# Minibinder design against a Nocardia abscessus pentapeptide repeat-containing protein

Target sequence: DVMLSHADFTRANLTTVNLTRAFIPHANLTDADLTGANLTETYLGAANLTGAKLIGADLTGADLRAANLTRTDLTRITYDLTTQWPDGFTPP

Starting binder sequence: MTLEEYKKVYEENKDVLTKTQQKHFRLMLKKYDELIKNGGTEKEFDNIKEDVDDYIYPVIIESQ

The predicted pose of the binder on its target:
């Protein structure tokens, strides 16, 4: 039940953090390290994930619509049909 | 939109929202209510309205 709307996490170390079902719209996650994070059902609408590391993160059910995924490292992520991606984005 | 208008949108559409979506919507409404009651900056009000508006459009449109 975490509301982190518009939070500034620029270059934050969030490795293995549990953000399950967190509400994080418009957050600045530029260059943040989210390696191994649990982001299941997390709302990340319009978040800036430019340059962020999401290596091995669980994005099952996450909502990334309008998020900026430029240069985001999505290596080995987990996701499914409920994961929502920005328009025009091709999930790995 | 006003807090009361956002509450009406929630009540009219909650049945098509998942449990997590309902929780997110309620958190936004609670934050807006707190800003009204306790006072908030113009930026804080702008941020919460932006969050609600961005949430309503894709959730409501796609669920209809």
């Amino acid at each position: 039940d975490v509301m982190l709307s518009h939070a500034d996490f620029t270059r934050a170390n969030l490795t293995t953090v549990n953000l399950t079902r967190a509400f994080i719209p418009h957050a600045n996650l530029t260059d943040a390290d989210l390696t191994g994070a649990n982001l299941t059902e997390t709302y990340l609408g319009a978040a800036n994930l430019t340059g962020a590391k999401l290596i091995g993160a669980d994005l099952t059910g996450a909502d990334l619509r309008a998020a900026n995924l430029t240069r985001t490292d999505l290596t080995r992520i987990t996701y499914d049909l409920t994961t929502q991606w920005p328009d025009g984005f091709t999930p790995p | 939109m006003t807090l009361e208008e956002y509450k009406k949108v929630y009540e009219e559409n909650k049945d098509v929202l998942t449990k997590t979506q309902q929780k997110h919507f309620r958190l936004m409404l609670k934050k807006y209510d707190e800003l009204i009651k306790n006072g908030g900056t113009e930026k804080e009000f702008d941020n919460i309205k932006e969050d609600v508006d961005d949430y309503i459009y894709p959730v409501i449109i796609e669920s209809q």

All structures and binding outcomes here are computed predictions, not measurements.

## Helix 2 and the end of helix 3

Trial 1 makes the substitution Lys23Trp in binder helix 2. The lysine has no assignable contacts, since the starting design cannot be placed reliably on the target. Once Lys23Trp is introduced, the predicted interaction strengthens greatly, and the variant becomes the current lead. Trp23 lies against target Asp1 and Arg21 and hydrogen-bonds to the Arg21 backbone. Its broad ring may help settle the binder into one orientation.

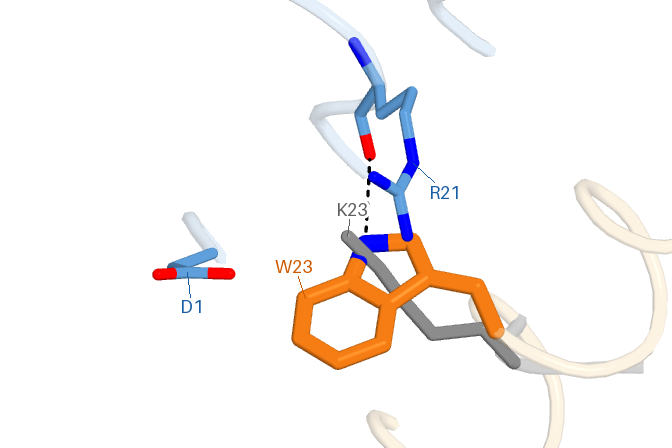
Lys23Trp beside target Asp1 and Arg21, with the old side chain gray, the new one orange and target residues blue. These views use one predicted model apiece and draw its polar contacts as dashes; only those that persist from model to model count as bonds in the text.

Trial 2 tests Pro58Ile in helix 3, where the proline makes no consistent contact. The variant's predicted affinity comes out ahead of the current lead's, and Ile58 is carried forward. It rests against target Arg65 and hydrogen-bonds to it through the backbone. Binder Thr20, Val59 and Ser63 gain contacts with target Arg21, Tyr43 and Arg65 respectively, while binder Asp51 leaves target Phe23. Removing the rigid proline probably lets the helix end fit the target better.

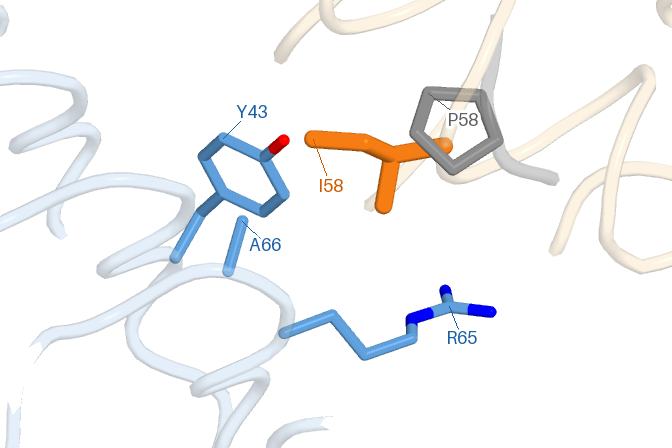
Pro58Ile near target Tyr43, Arg65 and Ala66, with the old binder laid onto the new pose.

Trial 3 tests His24Phe in helix 2. The histidine hydrogen-bonds to the backbone of target Arg21 and touches target Phe23. The variant's modelled grip is much looser than before, and it is set aside. Phe24 touches target Arg21, Ala22, Phe23 and Tyr43, but its ring cannot form the hydrogen bond. In this background, the added surface apparently does not compensate.

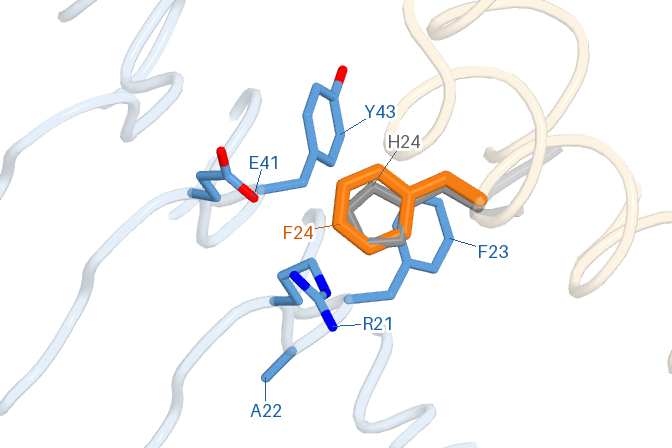
His24Phe among target Arg21, Ala22, Phe23, Glu41 and Tyr43.

Trial 4 makes Val59Trp, replacing a helix 3 valine that sits against target Tyr43. The variant is expected to bind far worse and is dropped. The binder no longer has a dependable placement, possibly because tryptophan is too large for the space beside Tyr43.

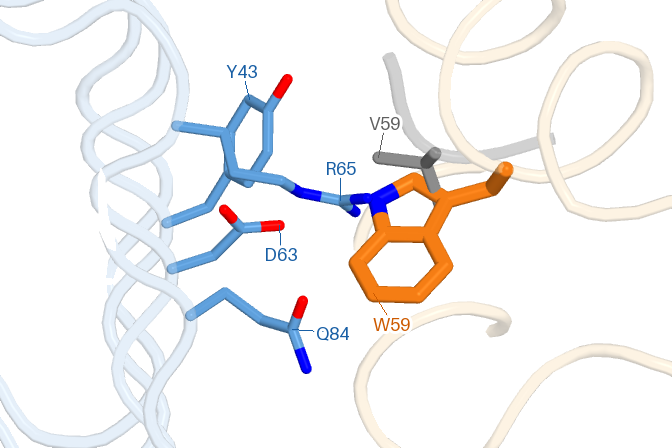
Val59Trp near target Tyr43, Asp63, Arg65 and Gln84.

## The edges of the interface

Trial 5 tests Trp23Arg, where the tryptophan leans on target Arg21. With this substitution, the predicted interaction persists essentially unaltered, and the current lead stays. Arg23 forms a salt bridge with target Asp1, which seems an even exchange for the ring contact.

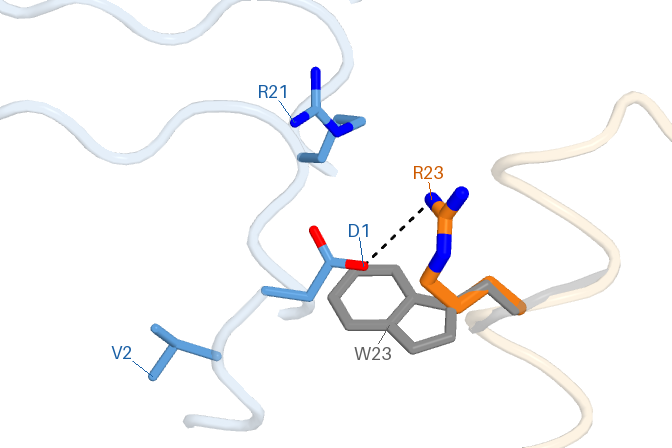
Trp23Arg beside target Asp1, Val2 and Arg21.

Trial 6 makes Val16Lys in helix 1, at a position with no regular target contact. The computed affinity comes out about even with the current lead's, so Val16 is retained. The lysine also stays clear of the target, which probably explains why the added charge matters little.

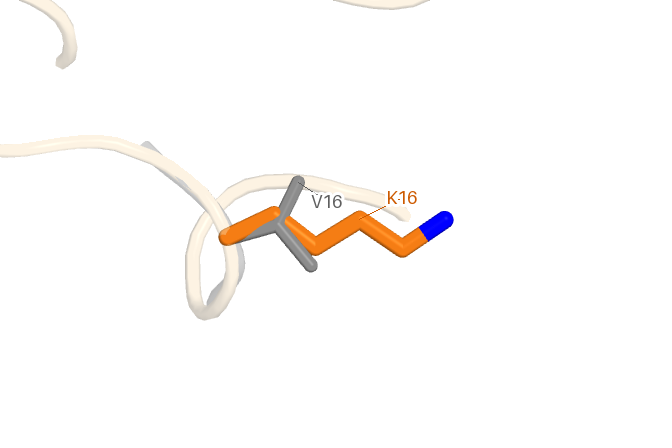
Val16Lys, with no target residue close enough to be drawn.

Trial 7 tests Ile58Met, where the isoleucine touches target Arg65 and makes a backbone hydrogen bond to it. The predicted grip is no tighter or looser than before, and Ile58 stays. Methionine preserves both interactions and reaches target Ala66, while binder Val59 loses target Tyr43. The gain and loss may cancel, and the backbone bond needs no particular side chain.

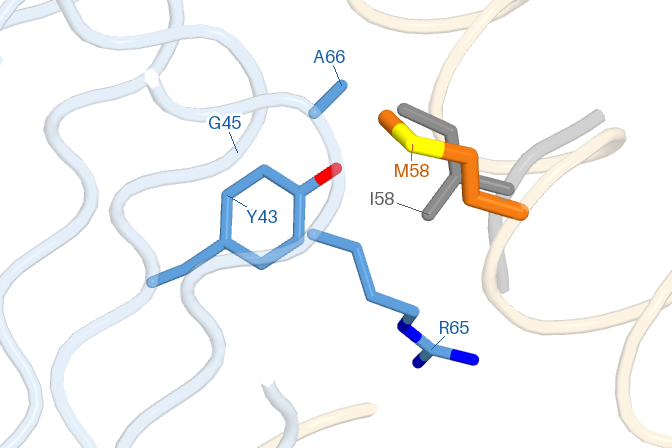
Ile58Met near target Tyr43, Gly45, Arg65 and Ala66.

## The target-facing sides of helices 2 and 3

Trial 8 combines His24Phe, Arg26Gln and Leu27Met. His24 bonds to the target's Arg21 backbone and touches its Phe23, Arg26 has no lasting contact, and Leu27 only grazes target Met3 and Phe23. The variant is predicted to bind far worse and is discarded. Met27 sits more fully against Met3 and Phe23, Gln26 stays off the target, and Phe24 makes the same contacts as in trial 3. That trial suggests His24Phe could account for the drop.

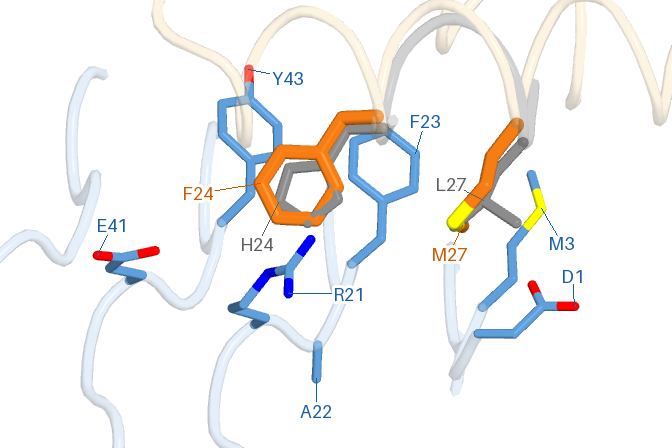
His24Phe and Leu27Met near target Asp1, Met3, Arg21, Ala22, Phe23, Glu41 and Tyr43.

Trial 9 makes Thr20Arg in helix 2. The threonine touches target Arg21 and hydrogen-bonds to target Glu41. Once the arginine is introduced, the modelled interaction weakens, so Thr20 stays. Arg20 forms a salt bridge with Glu41, but binder Trp23 loses its contact with target Arg21, His24 its hydrogen bond, and Val59 its contact with target Tyr43. The long side chain seems to gain its charge pair by displacing other parts of the binder.

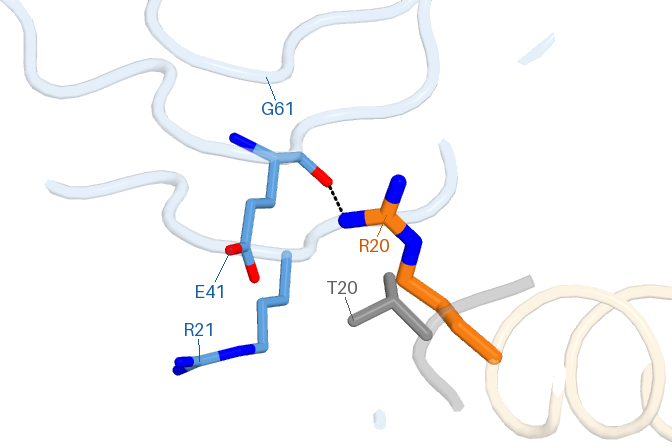
Thr20Arg beside target Arg21, Glu41 and Gly61.

Trial 10 tests Glu50Tyr, replacing a helix 3 glutamate that lies against target His26. Its predicted affinity comes out behind the current lead's, and it is not kept. Tyr50 touches both target His6 and His26, so lost contact does not explain the result. These histidines may prefer an acidic partner to an aromatic one.

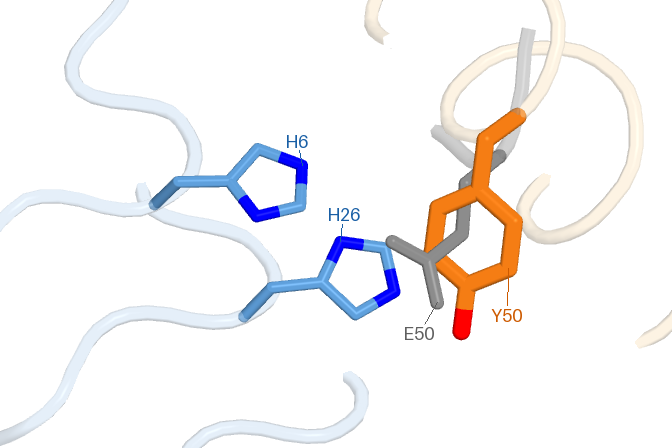
Glu50Tyr beside target His6 and His26.

Trial 11 combines His24Phe, Glu50Val and Ile58Ala. On the target, His24 engages Arg21 and Phe23, Glu50 meets His26, and Ile58 holds Arg65. The computed grip is far looser than before, and the current lead stands. No reliable bound arrangement emerges. Altering three contact sites together may remove too much support, though their shares cannot be separated.

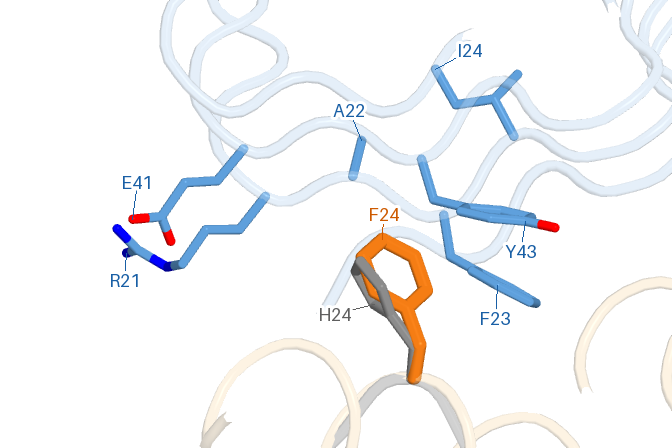
His24Phe near target Arg21, Ala22, Phe23, Ile24, Glu41 and Tyr43, with the variant laid onto the earlier design's pose.

## Helix 2 and the target's N-terminus

Trial 12 combines Trp23Lys, Leu27Met and Asp46Glu. Trp23 rests on target Arg21, Leu27 brushes target Met3 and Phe23, and Asp46 has no persistent contact. The variant is expected to bind about equally and is not adopted. Lys23 forms a salt bridge with target Asp1, Met27 touches target Asp1 and Met3, and Glu46 stays away. The starting lysine is tolerated here, so tryptophan appears dispensable with these other substitutions and Ile58 present.

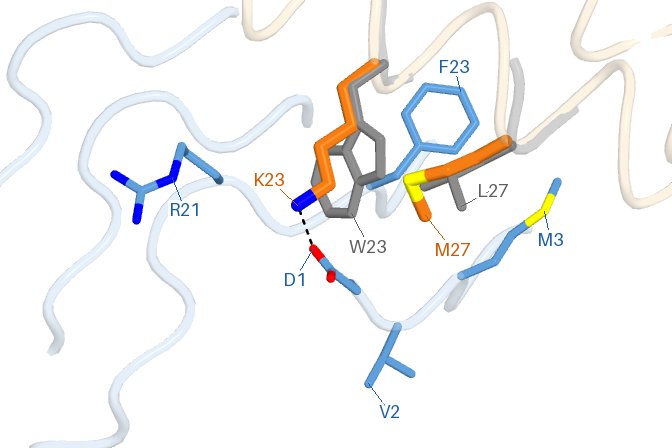
Leu27Met and Trp23Lys near target Asp1, Val2, Met3, Arg21 and Phe23.

Trial 13 makes Leu27Tyr, again where the leucine lightly touches target Met3 and Phe23. With tyrosine in place, the predicted interaction weakens, and Leu27 is retained. Tyr27 contacts both residues, and binder Trp23 also gains Met3. The contacts do not explain the decline, though a stiff ring with a polar tip may suit this nonpolar patch poorly.

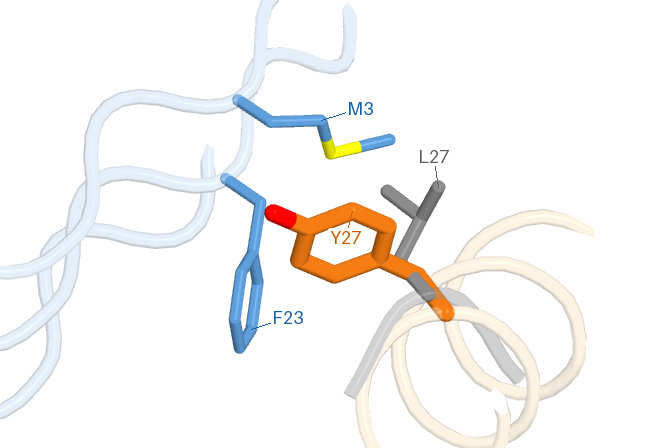
Leu27Tyr beside target Met3 and Phe23.

Trial 14 combines Trp23Arg, Arg26Gln and Leu27Met. Beforehand, Trp23 touches target Arg21, Arg26 is off the interface, and Leu27 skims target Met3 and Phe23. The modelled affinity comes out ahead, and all three substitutions enter the current lead. Arg23 forms a salt bridge with target Asp1, Met27 lies against Met3, and Gln26 makes no regular contact. Trp23Arg alone is neutral in trial 5, so the gain probably involves one or both of the others, perhaps together with it.

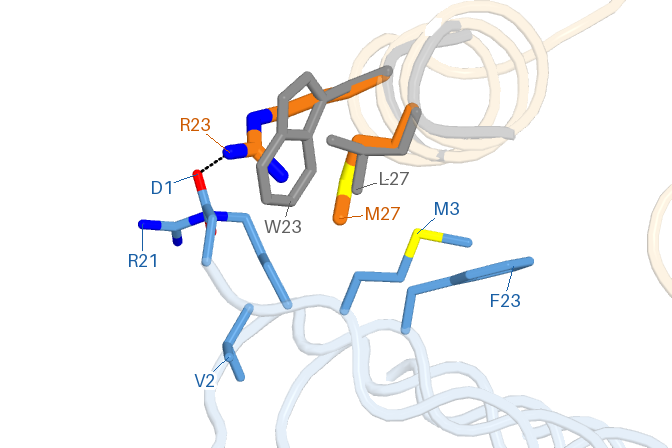
Leu27Met and Trp23Arg near target Asp1, Val2, Met3, Arg21 and Phe23.

## Around target Phe23, Tyr43 and Arg65

Trial 15 combines His24Phe with Val52Phe and Tyr57Glu in helix 3. His24 now touches target Phe23 and Tyr43 while bonding to the target's Arg21 backbone, and neither Val52 nor Tyr57 consistently meets the target. The predicted grip is tighter than before, and all three are carried forward. Phe24 covers target Arg21, Ala22, Phe23 and Tyr43, Phe52 and Glu57 stay off the interface, and binder Thr20 loses its Arg21 contact.

Phe24 touches the same residues in trials 3 and 8, so its contacts do not explain the reversal. Arg23 in place of tryptophan, or an effect of Phe52 or Glu57 on the binder's fold, may make the difference, but no variant isolates the cause.

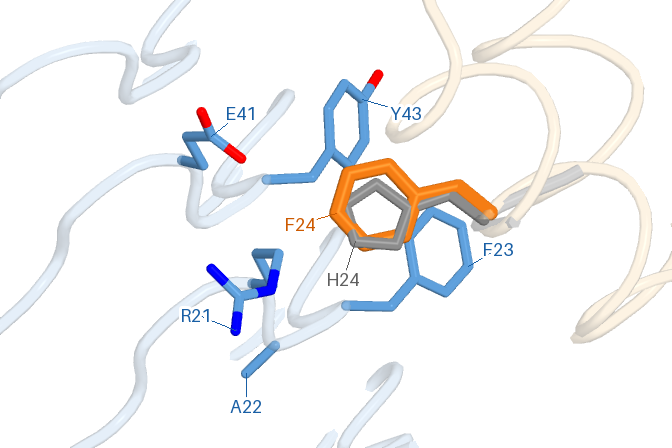
His24Phe shown with target Arg21, Ala22, Phe23, Glu41 and Tyr43.

Trial 16 tests Ile58Leu, where the isoleucine still meets target Arg65 by close contact and a backbone hydrogen bond. The variant is predicted to bind about equally, so Ile58 stays. Leucine keeps both interactions and adds target Ala66, while binder Asp51 gains target Pro25. As with methionine, reaching Ala66 seems to bring no net benefit.

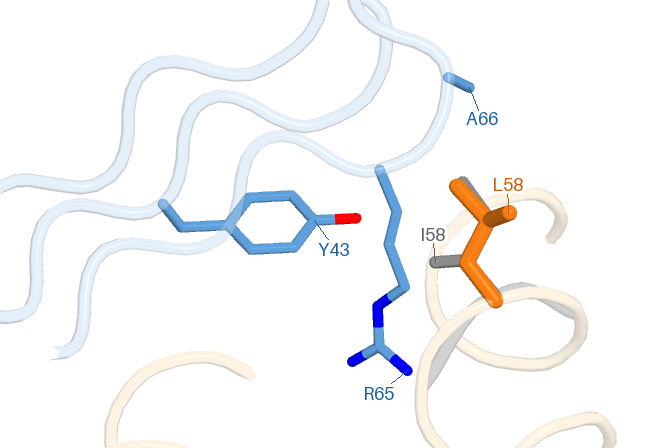
Ile58Leu near target Tyr43, Arg65 and Ala66.

Trial 17 combines Arg23His, Asn47Leu and Val59Phe. Arg23 pairs with target Asp1 while lying near the like-charged target Arg21, Asn47 touches target His6, and Val59 touches target Tyr43. Once these are introduced, the computed interaction weakens sharply, and the variant is dropped. Its position on the target becomes uncertain. Crowding at position 59 would fit trial 4, but losing the charge at 23 or the polar group at 47 could also contribute.

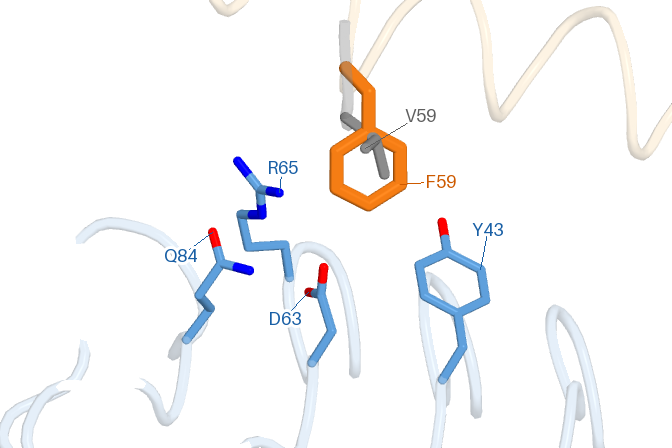
Val59Phe near target Tyr43, Asp63, Arg65 and Gln84.

## The complete interface

The best design overall comes from trial 15. It has a confidently modelled interface and is predicted to bind far better than the start, from which it differs by Lys23Arg, His24Phe, Arg26Gln, Leu27Met, Val52Phe, Pro58Ile and Tyr57Glu.

Final binder sequence: MTLEEYKKVYEENKDVLTKTQQRFFQMMLKKYDELIKNGGTEKEFDNIKEDFDDYIEIVIIESQ

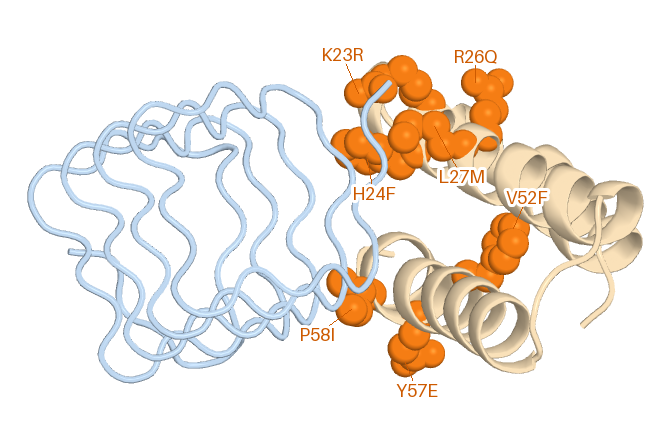
The whole final complex, with the target pale blue, the binder pale orange and side chains that differ from the start as orange spheres.

The predictions favor two helices laid across the target's loops. On binder helix 2, they favor a small hydrogen-bonding Thr20 for target Glu41, a positive residue at 23 for target Asp1, and a flexible, nonpolar Met27 for target Met3. Binder Phe24, Met28 and Tyr55 cover target Phe23, with Phe24 and Tyr55 also reaching Tyr43. Phe24 is favored only alongside Arg23, Gln26, Met27, Phe52 and Glu57; with Trp23, histidine fares much better.

On helix 3, the final model places acidic Glu50, Asp51 and Asp54 in hydrogen bonds with the target's Ser5, His6 and His26 patch, though only position 50 is varied among them. Isoleucine, leucine or methionine at binder position 58 suits target Arg65, which binder Ser63 also engages, and a compact Val59 suits target Tyr43.

The predictions disfavor proline at binder position 58, large aromatics at 59, arginine at 20, and tyrosine at 27 or 50. A new contact or salt bridge does not by itself improve predicted binding, especially when existing contacts are lost to make it.